Mutations in a minibinder designed against Coxiella burnetii GroES

The target is the co-chaperonin GroES from Coxiella burnetii.

Target sequence: MKIRPLHDRVVVRRLEEERTSAGGIVIPDSAAEKPSRGEVISVGPGKPLDNGEVRSLDVKVGDQILFGKYAGTEVKLAGDEYIVMREDDIMGVIEK

Starting binder sequence: SEVEDYRLWIPIIKLEIRGPRASQAELRGEIARLPNSAAGRRRKARDRRIIRMDERMIVDIRADLRVYKVEFREAQARAAAQ

The two are predicted to dock like this:
């Protein structure tokens, strides 16, 4: 990936999602709002703070993340489809 | 280049507002359909809280865009001075 997003934006490739809670008991009120899964392809340099420092992002290239149904903007970059989102749109990082 | 990076990203970031707007529209529709039972009122209250969160997100995205547009103008000025 040769394109780096601005500040605290993250470029993500959507991953095909297995159904969550297969055989599980947990059914939240928002079960119809299933989170999406993605792989981080590129991260911005971080968010500039009022004190002149830059807050680094908590995610890195290669991380698998969960994000919400309405999170992010689908784009084509160099012929491939990606999703651009704020770091704040990330619900969590999937640990290996 | 720096100028080309802003030219690429600013329009993409403008589109970020579509997500929270779509969420608000869906939730307003749900509120209109929910009954005035205890369960319905609880769900309406939850939906209204999410709509407020979506509005704050839109405000934040717009604030970010103002910063990016300033940086873009500054990058253009630097390029013109070379």
């Amino acid at each position: 990936m040769k394109i780096r997003p601005l500040h605290d934006r993250v470029v993500v490739r959507r991953l095909e999602e297995e159904r969550t809670s297969a055989g599980g008991i947990v059914i939240p009120d928002s079960a119809a709002e299933k989170p999406s899964r993605g792989e981080v392809i590129s991260v911005g340099p971080g968010k500039p703070l009022d004190n002149g420092e830059v807050r680094s992002l908590d995610v890195k290239v290669g991380d698998q993340i969960l994000f919400g149904k309405y999170a992010g903007t689908e784009v084509k970059l160099a012929g491939d489809e990606y999703i651009v989102m704020r770091e704040d749109d990330i619900m969590g990082v999937i640990e290996k | 280049s720096e100028v080309e990076d802003y030219r690429l990203w600013i329009p993409i970031i403008k589109l970020e507002i579509r997500g929270p707007r779509a969420s608000q529209a869906e939730l307003r529709g749900e509120i209109a359909r929910l009954p005035n039972s205890a369960a319905g009122r609880r769900r309406k209250a939850r939906d209204r809280r999410i709509i407020r969160m979506d509005e704050r997100m839109i405000v934040d995205i717009r604030a970010d865009l103002r910063v990016y547009k300033v940086e873009f103008r500054e990058a253009q000025a630097r390029a013109a001075a070379q």

All structures and outcomes are computed rather than measured, with each change in binding judged by how a structure prediction model scores that variant's interface.

1. The binder mutation Asp60Glu, in helix 2, is computed to be slightly favorable. Asp60 only grazes target Arg86, whereas Glu60 forms a salt bridge with it. The extra methylene probably supplies the reach, although it also brings the carboxylate near the like charge of target Asp88. This candidate becomes the baseline.

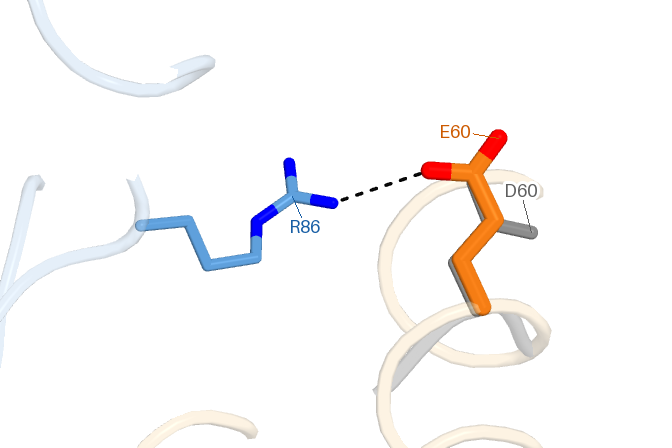
Asp60Glu beside target Arg86, with the old side chain gray, the new one orange and target residues blue. These views use one predicted model apiece and draw its polar contacts as dashes; only those that persist from model to model count as bonds in the text.

2. Leu8Trp, in helix 1, is expected to hurt binding. Leu8 makes marginal contact with target Leu77, while the larger indole lies against target Ile3 and Val75. These added hydrophobic contacts do not explain the decline. The baseline keeps Leu8.

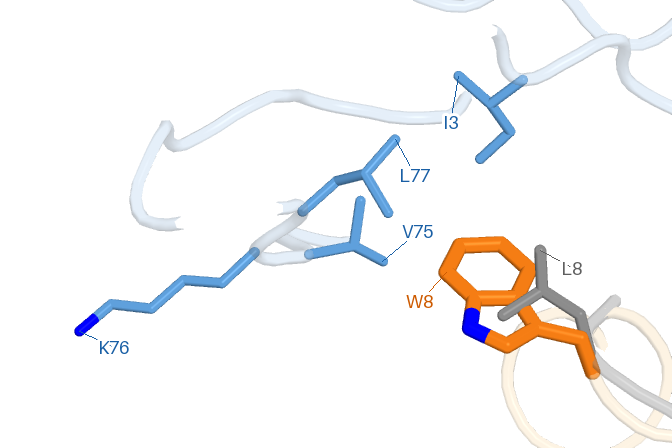
Leu8Trp with target Ile3, Val75, Lys76 and Leu77.

3. Ile13Val and Glu16Asp in helix 1, with Met57Ser in helix 2, leave the score about level. Val13 largely withdraws from target Arg9, but Asp16 keeps the salt bridge to that residue and adds a hydrogen bond to target Thr73. Ser57 replaces packing against target Arg86 with a hydrogen bond. Polar gains may offset the lost packing, and the baseline stands.

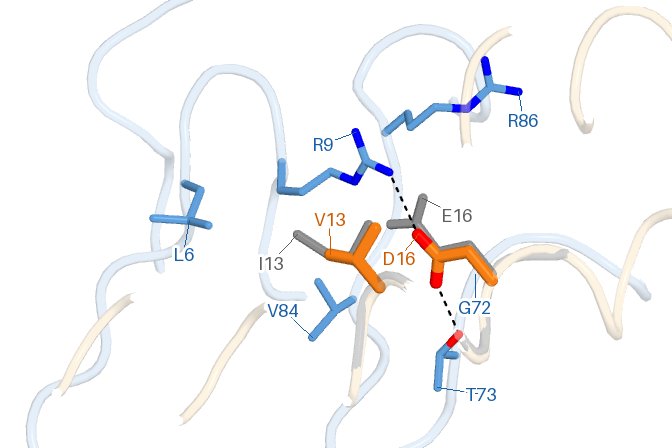
Glu16Asp and Ile13Val with target Arg9, Thr73 and neighboring residues.

4. Gly19Asp, in helix 1, is far inferior by the score. Gly19 brushes target Tyr70, and Asp19 makes similarly faint contact with target Gly72. Binder Ala22 and Glu26 lose their contacts with Tyr70, and binder Leu15 leaves target Thr73. Despite some new packing by helix 2, this suggests that the added side chain unsettles helix 1 against the target in this background. The candidate is dropped.

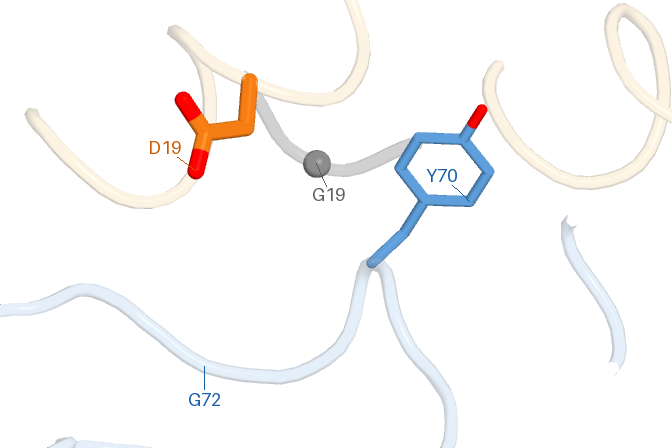
Gly19Asp with target Tyr70 and Gly72.

5. Pro20Arg in helix 1 and Asp54Leu in helix 2 are together expected to help. Neither original residue contacts the target consistently. Arg20 forms a hydrogen bond with target Thr73 and a salt bridge with target Asp89, while Leu54 offers a nonpolar surface suited to the ring of target Tyr70. Binder Ile50 also joins Tyr70 as Ala22 and Glu26 leave it. Removing proline may additionally steady the helix, but neither mutation can be credited separately. Both enter the baseline.

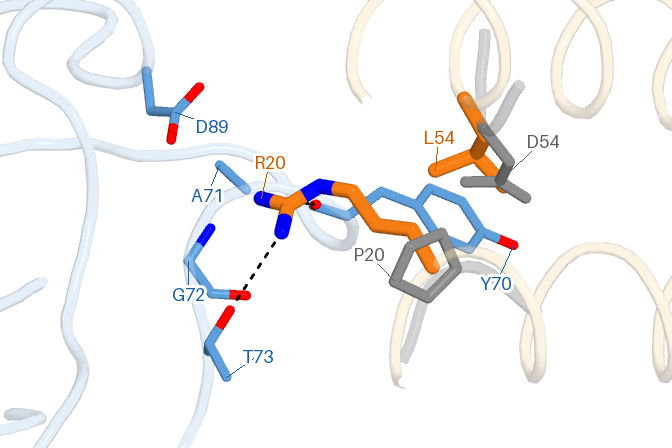
Pro20Arg and Asp54Leu with target Tyr70, Thr73 and Asp89, the old binder superimposed on the new pose.

6. Ser23Leu in helix 1, with Glu60Tyr and Asp64His in helix 2, is computed to be strongly unfavorable. Leu23 rests against target Tyr70 as serine does, but binder Leu54 loses that contact. Tyr60 trades the salt bridge to target Arg86 for packing, and His64 trades the one to target Arg9 for a hydrogen bond and contact with Arg86. Removing both acids from these arginines is a plausible cause. None of the mutations is kept.

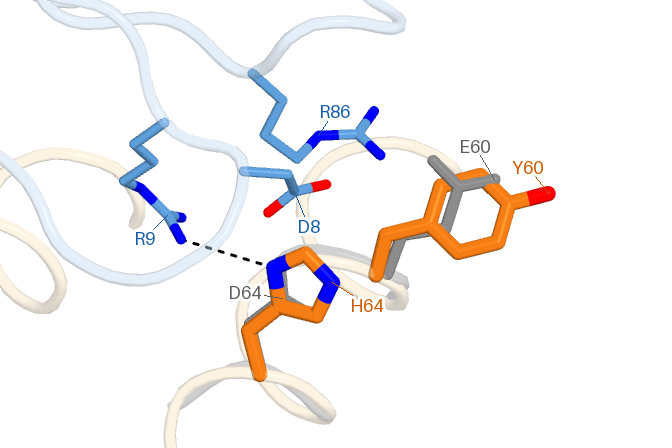
Asp64His and Glu60Tyr with target Asp8, Arg9 and Arg86.

7. With Glu60Trp and Ile61Trp, both in helix 2, the candidate is far inferior by the score. Trp60 lies against target Arg86 but cannot pair with its charge, and Trp61, like isoleucine, only skims the target. As in candidate 6, an aromatic ring seems a poor substitute for the acid, although bulk at position 61 may contribute. The baseline is unchanged.

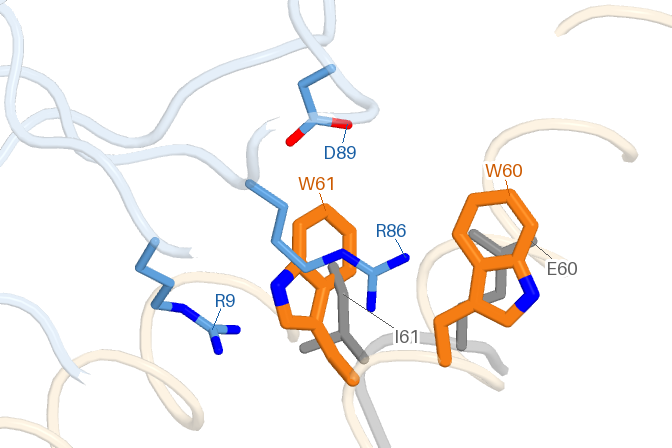
Glu60Trp and Ile61Trp with target Arg9, Arg86 and Asp89.

8. Ile13Glu in helix 1 and Met57Tyr in helix 2 are expected to hurt. Glu13 converts packing against target Arg9 into a salt bridge, and Tyr57 meets target Arg86 more fully than methionine does. However, binder Trp9 loses packing with target Ile3 and Arg4, and binder Leu15 with target Thr73. These losses may outweigh the gains, and the pair is discarded.

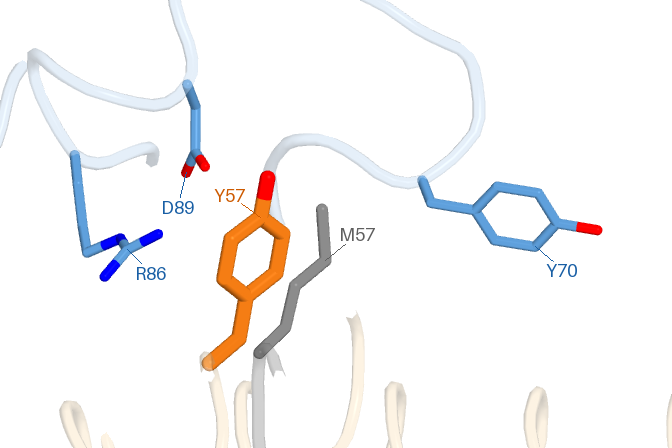
Met57Tyr with target Tyr70, Arg86 and Asp89.

9. Gly19Asp with Arg21Leu, both in helix 1, is slightly superior by the score. Asp19 lightly touches target Thr73 where glycine has no stable contact, and position 21 stays off the target, so the contacts do not explain the gain. The contrast with candidate 4 suggests that tolerance of Asp19 depends on its setting, which now includes Arg20, Leu21 and Leu54. Both mutations are carried forward.

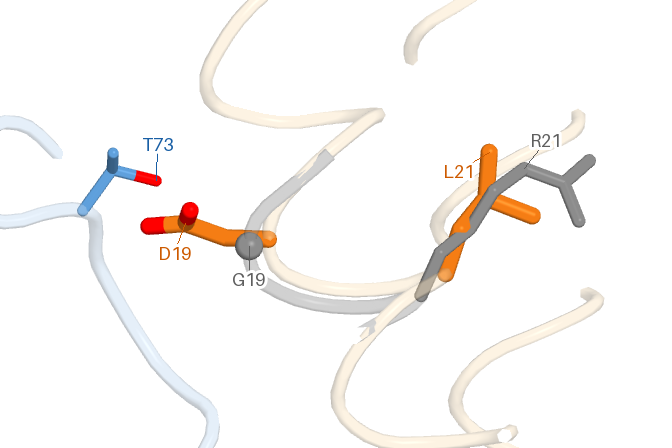
Gly19Asp and Arg21Leu with target Thr73.

10. Arg20Lys in helix 1 and Ala39Arg in helix 2 are computed to be roughly neutral. Lys20 keeps the hydrogen bond to the backbone of target Tyr70 but lacks arginine's links to target Thr73 and Asp89, which therefore appear dispensable here. Position 39 has no lasting target contact in either form. The baseline is retained.

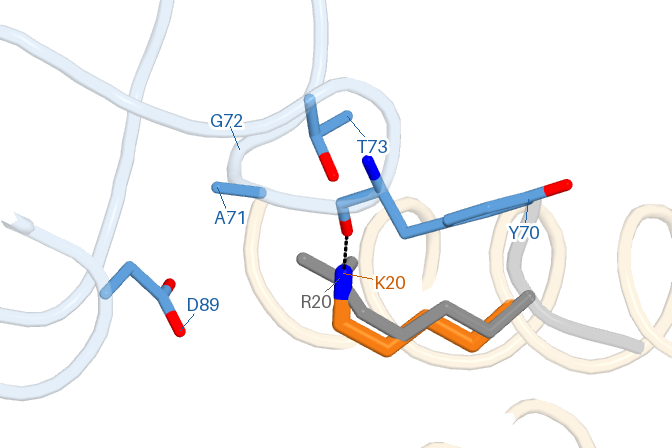
Arg20Lys with target Tyr70, Thr73 and Asp89.

11. Ile13Val in helix 1, with Ala38Phe and Val67Ala in helix 2, is expected to help slightly. Val13 preserves packing against target Arg9, Ala67 gives up a faint contact with target His7, and position 38 remains off the interface. Binder Trp9 and Asp64 gain packing with Arg9, and Glu60 with target Arg86, while Arg20 loses its salt bridge to target Asp89. A closer fit around the target arginines may account for the gain. All three mutations join the baseline.

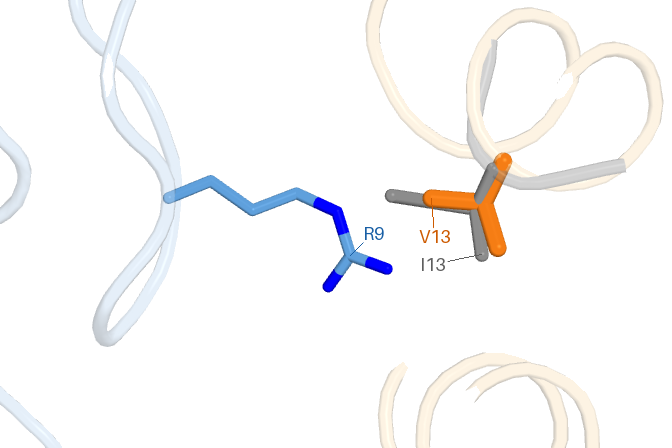
Ile13Val with target Arg9.

12. Gln76Glu, late in helix 2, makes essentially no difference to the score. Neither side chain engages the target, and a new hydrogen bond from binder Tyr68 to the backbone of target Leu6 brings no evident benefit. Gln76 stays.

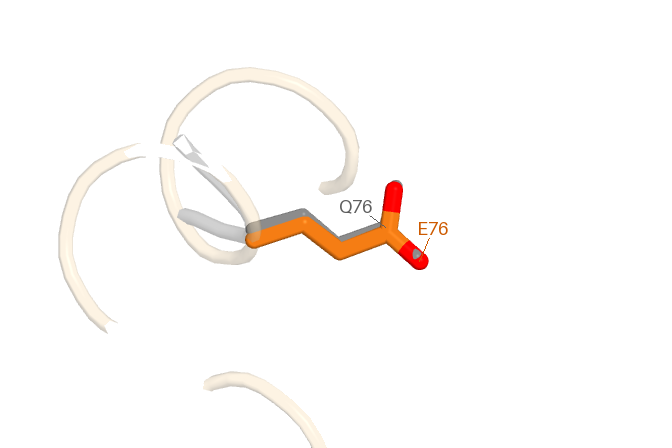
Gln76Glu, with no target residue near enough to draw.

13. Ser1Asp, in the binder's N-terminal loop, is computed to be about neutral. Neither residue holds a target contact, consistent with the flat result. Elsewhere, binder Ile12 meets target Val75, and binder Glu60 approaches the like charge of target Asp88. The baseline keeps Ser1.

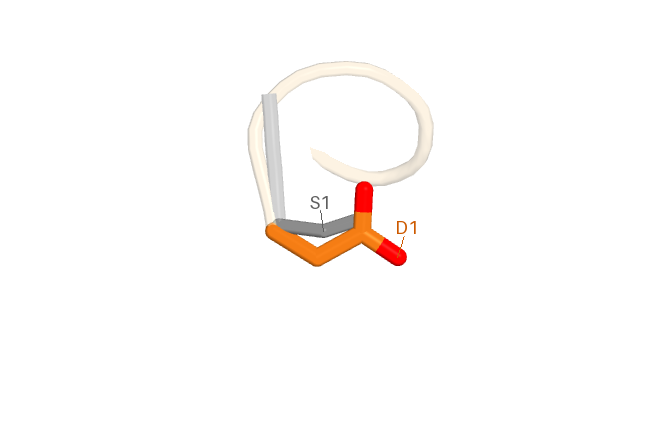
Ser1Asp, with no target residue close enough to show.

14. Arg20Lys in helix 1, with Ile61Asp and Val70Ala in helix 2, is on a par with the baseline by the score. Lys20 loses arginine's hydrogen bonds to target Tyr70 and Thr73, while Asp61 forms salt bridges with target Arg9 and Arg86, which isoleucine only grazes. Binder position 70 remains out of contact. The new charge pairs may balance the lost hydrogen bonds and the reduced packing by binder Val13, Met53 and Glu60. The candidate is not adopted.

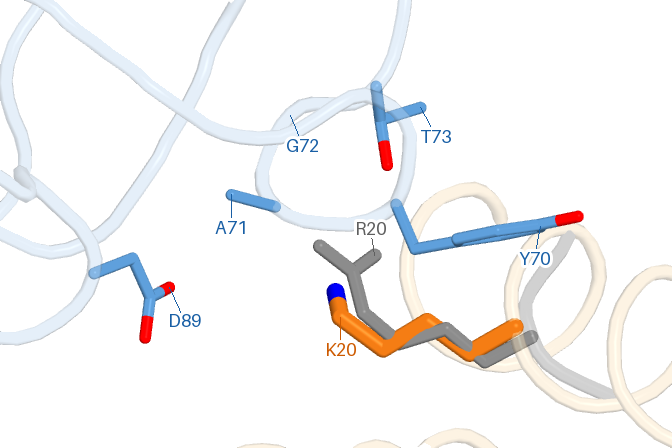
Arg20Lys with target Tyr70 through Thr73 and Asp89.

The best design is candidate 11, which is far superior to the start by the score and has a confidently predicted interface. It carries Ile13Val, Gly19Asp, Pro20Arg, Arg21Leu, Ala38Phe, Asp54Leu, Asp60Glu and Val67Ala.

Final binder sequence: SEVEDYRLWIPIVKLEIRDRLASQAELRGEIARLPNSFAGRRRKARDRRIIRMLERMIVEIRADLRAYKVEFREAQARAAAQ

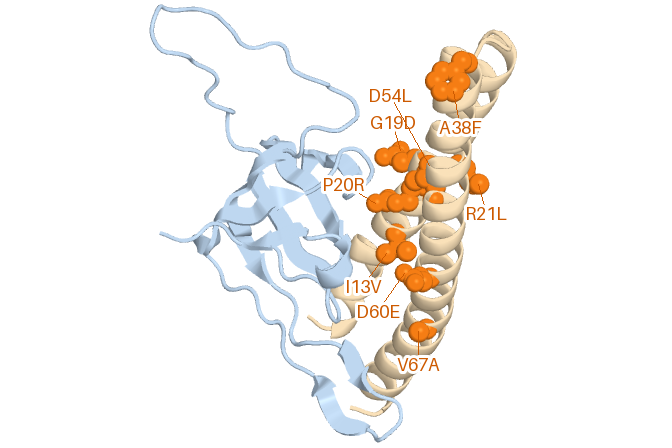
The final complex, with the target pale blue, the binder pale orange and side chains that differ from the start as orange spheres.

The predictions favor a binder that meets target Arg9 and Arg86 with acids: Glu16 and Asp64 for the former, and Glu60, slightly preferred to aspartate, for the latter. They also favor Leu54 together with Arg20. Leu54 joins binder Leu27, Ile50 and Met53 in a nonpolar cluster around target Tyr70, while Arg20 donates hydrogen bonds to the same loop, with lysine tolerated in the combinations tried.

Near the target's N terminus, the modelled interface rests on binder aromatics Tyr6, Trp9 and Tyr68, all against target Leu6, with Trp9 also reaching target Val11 and Val84. Binder Asp5 and Arg46 pair with target Arg4 and Glu33, respectively. These binder positions are never varied, so their importance is inferred from structure alone.

The predictions disfavor tryptophan at binder position 8, the Glu13 and Tyr57 pair, and combinations that replace the acids at 60 or 64 with aromatic rings. Asp19 is strongly disfavored in the earlier background but acceptable alongside Arg20, Leu21 and Leu54. An added contact, even a salt bridge, does not by itself ensure better predicted binding.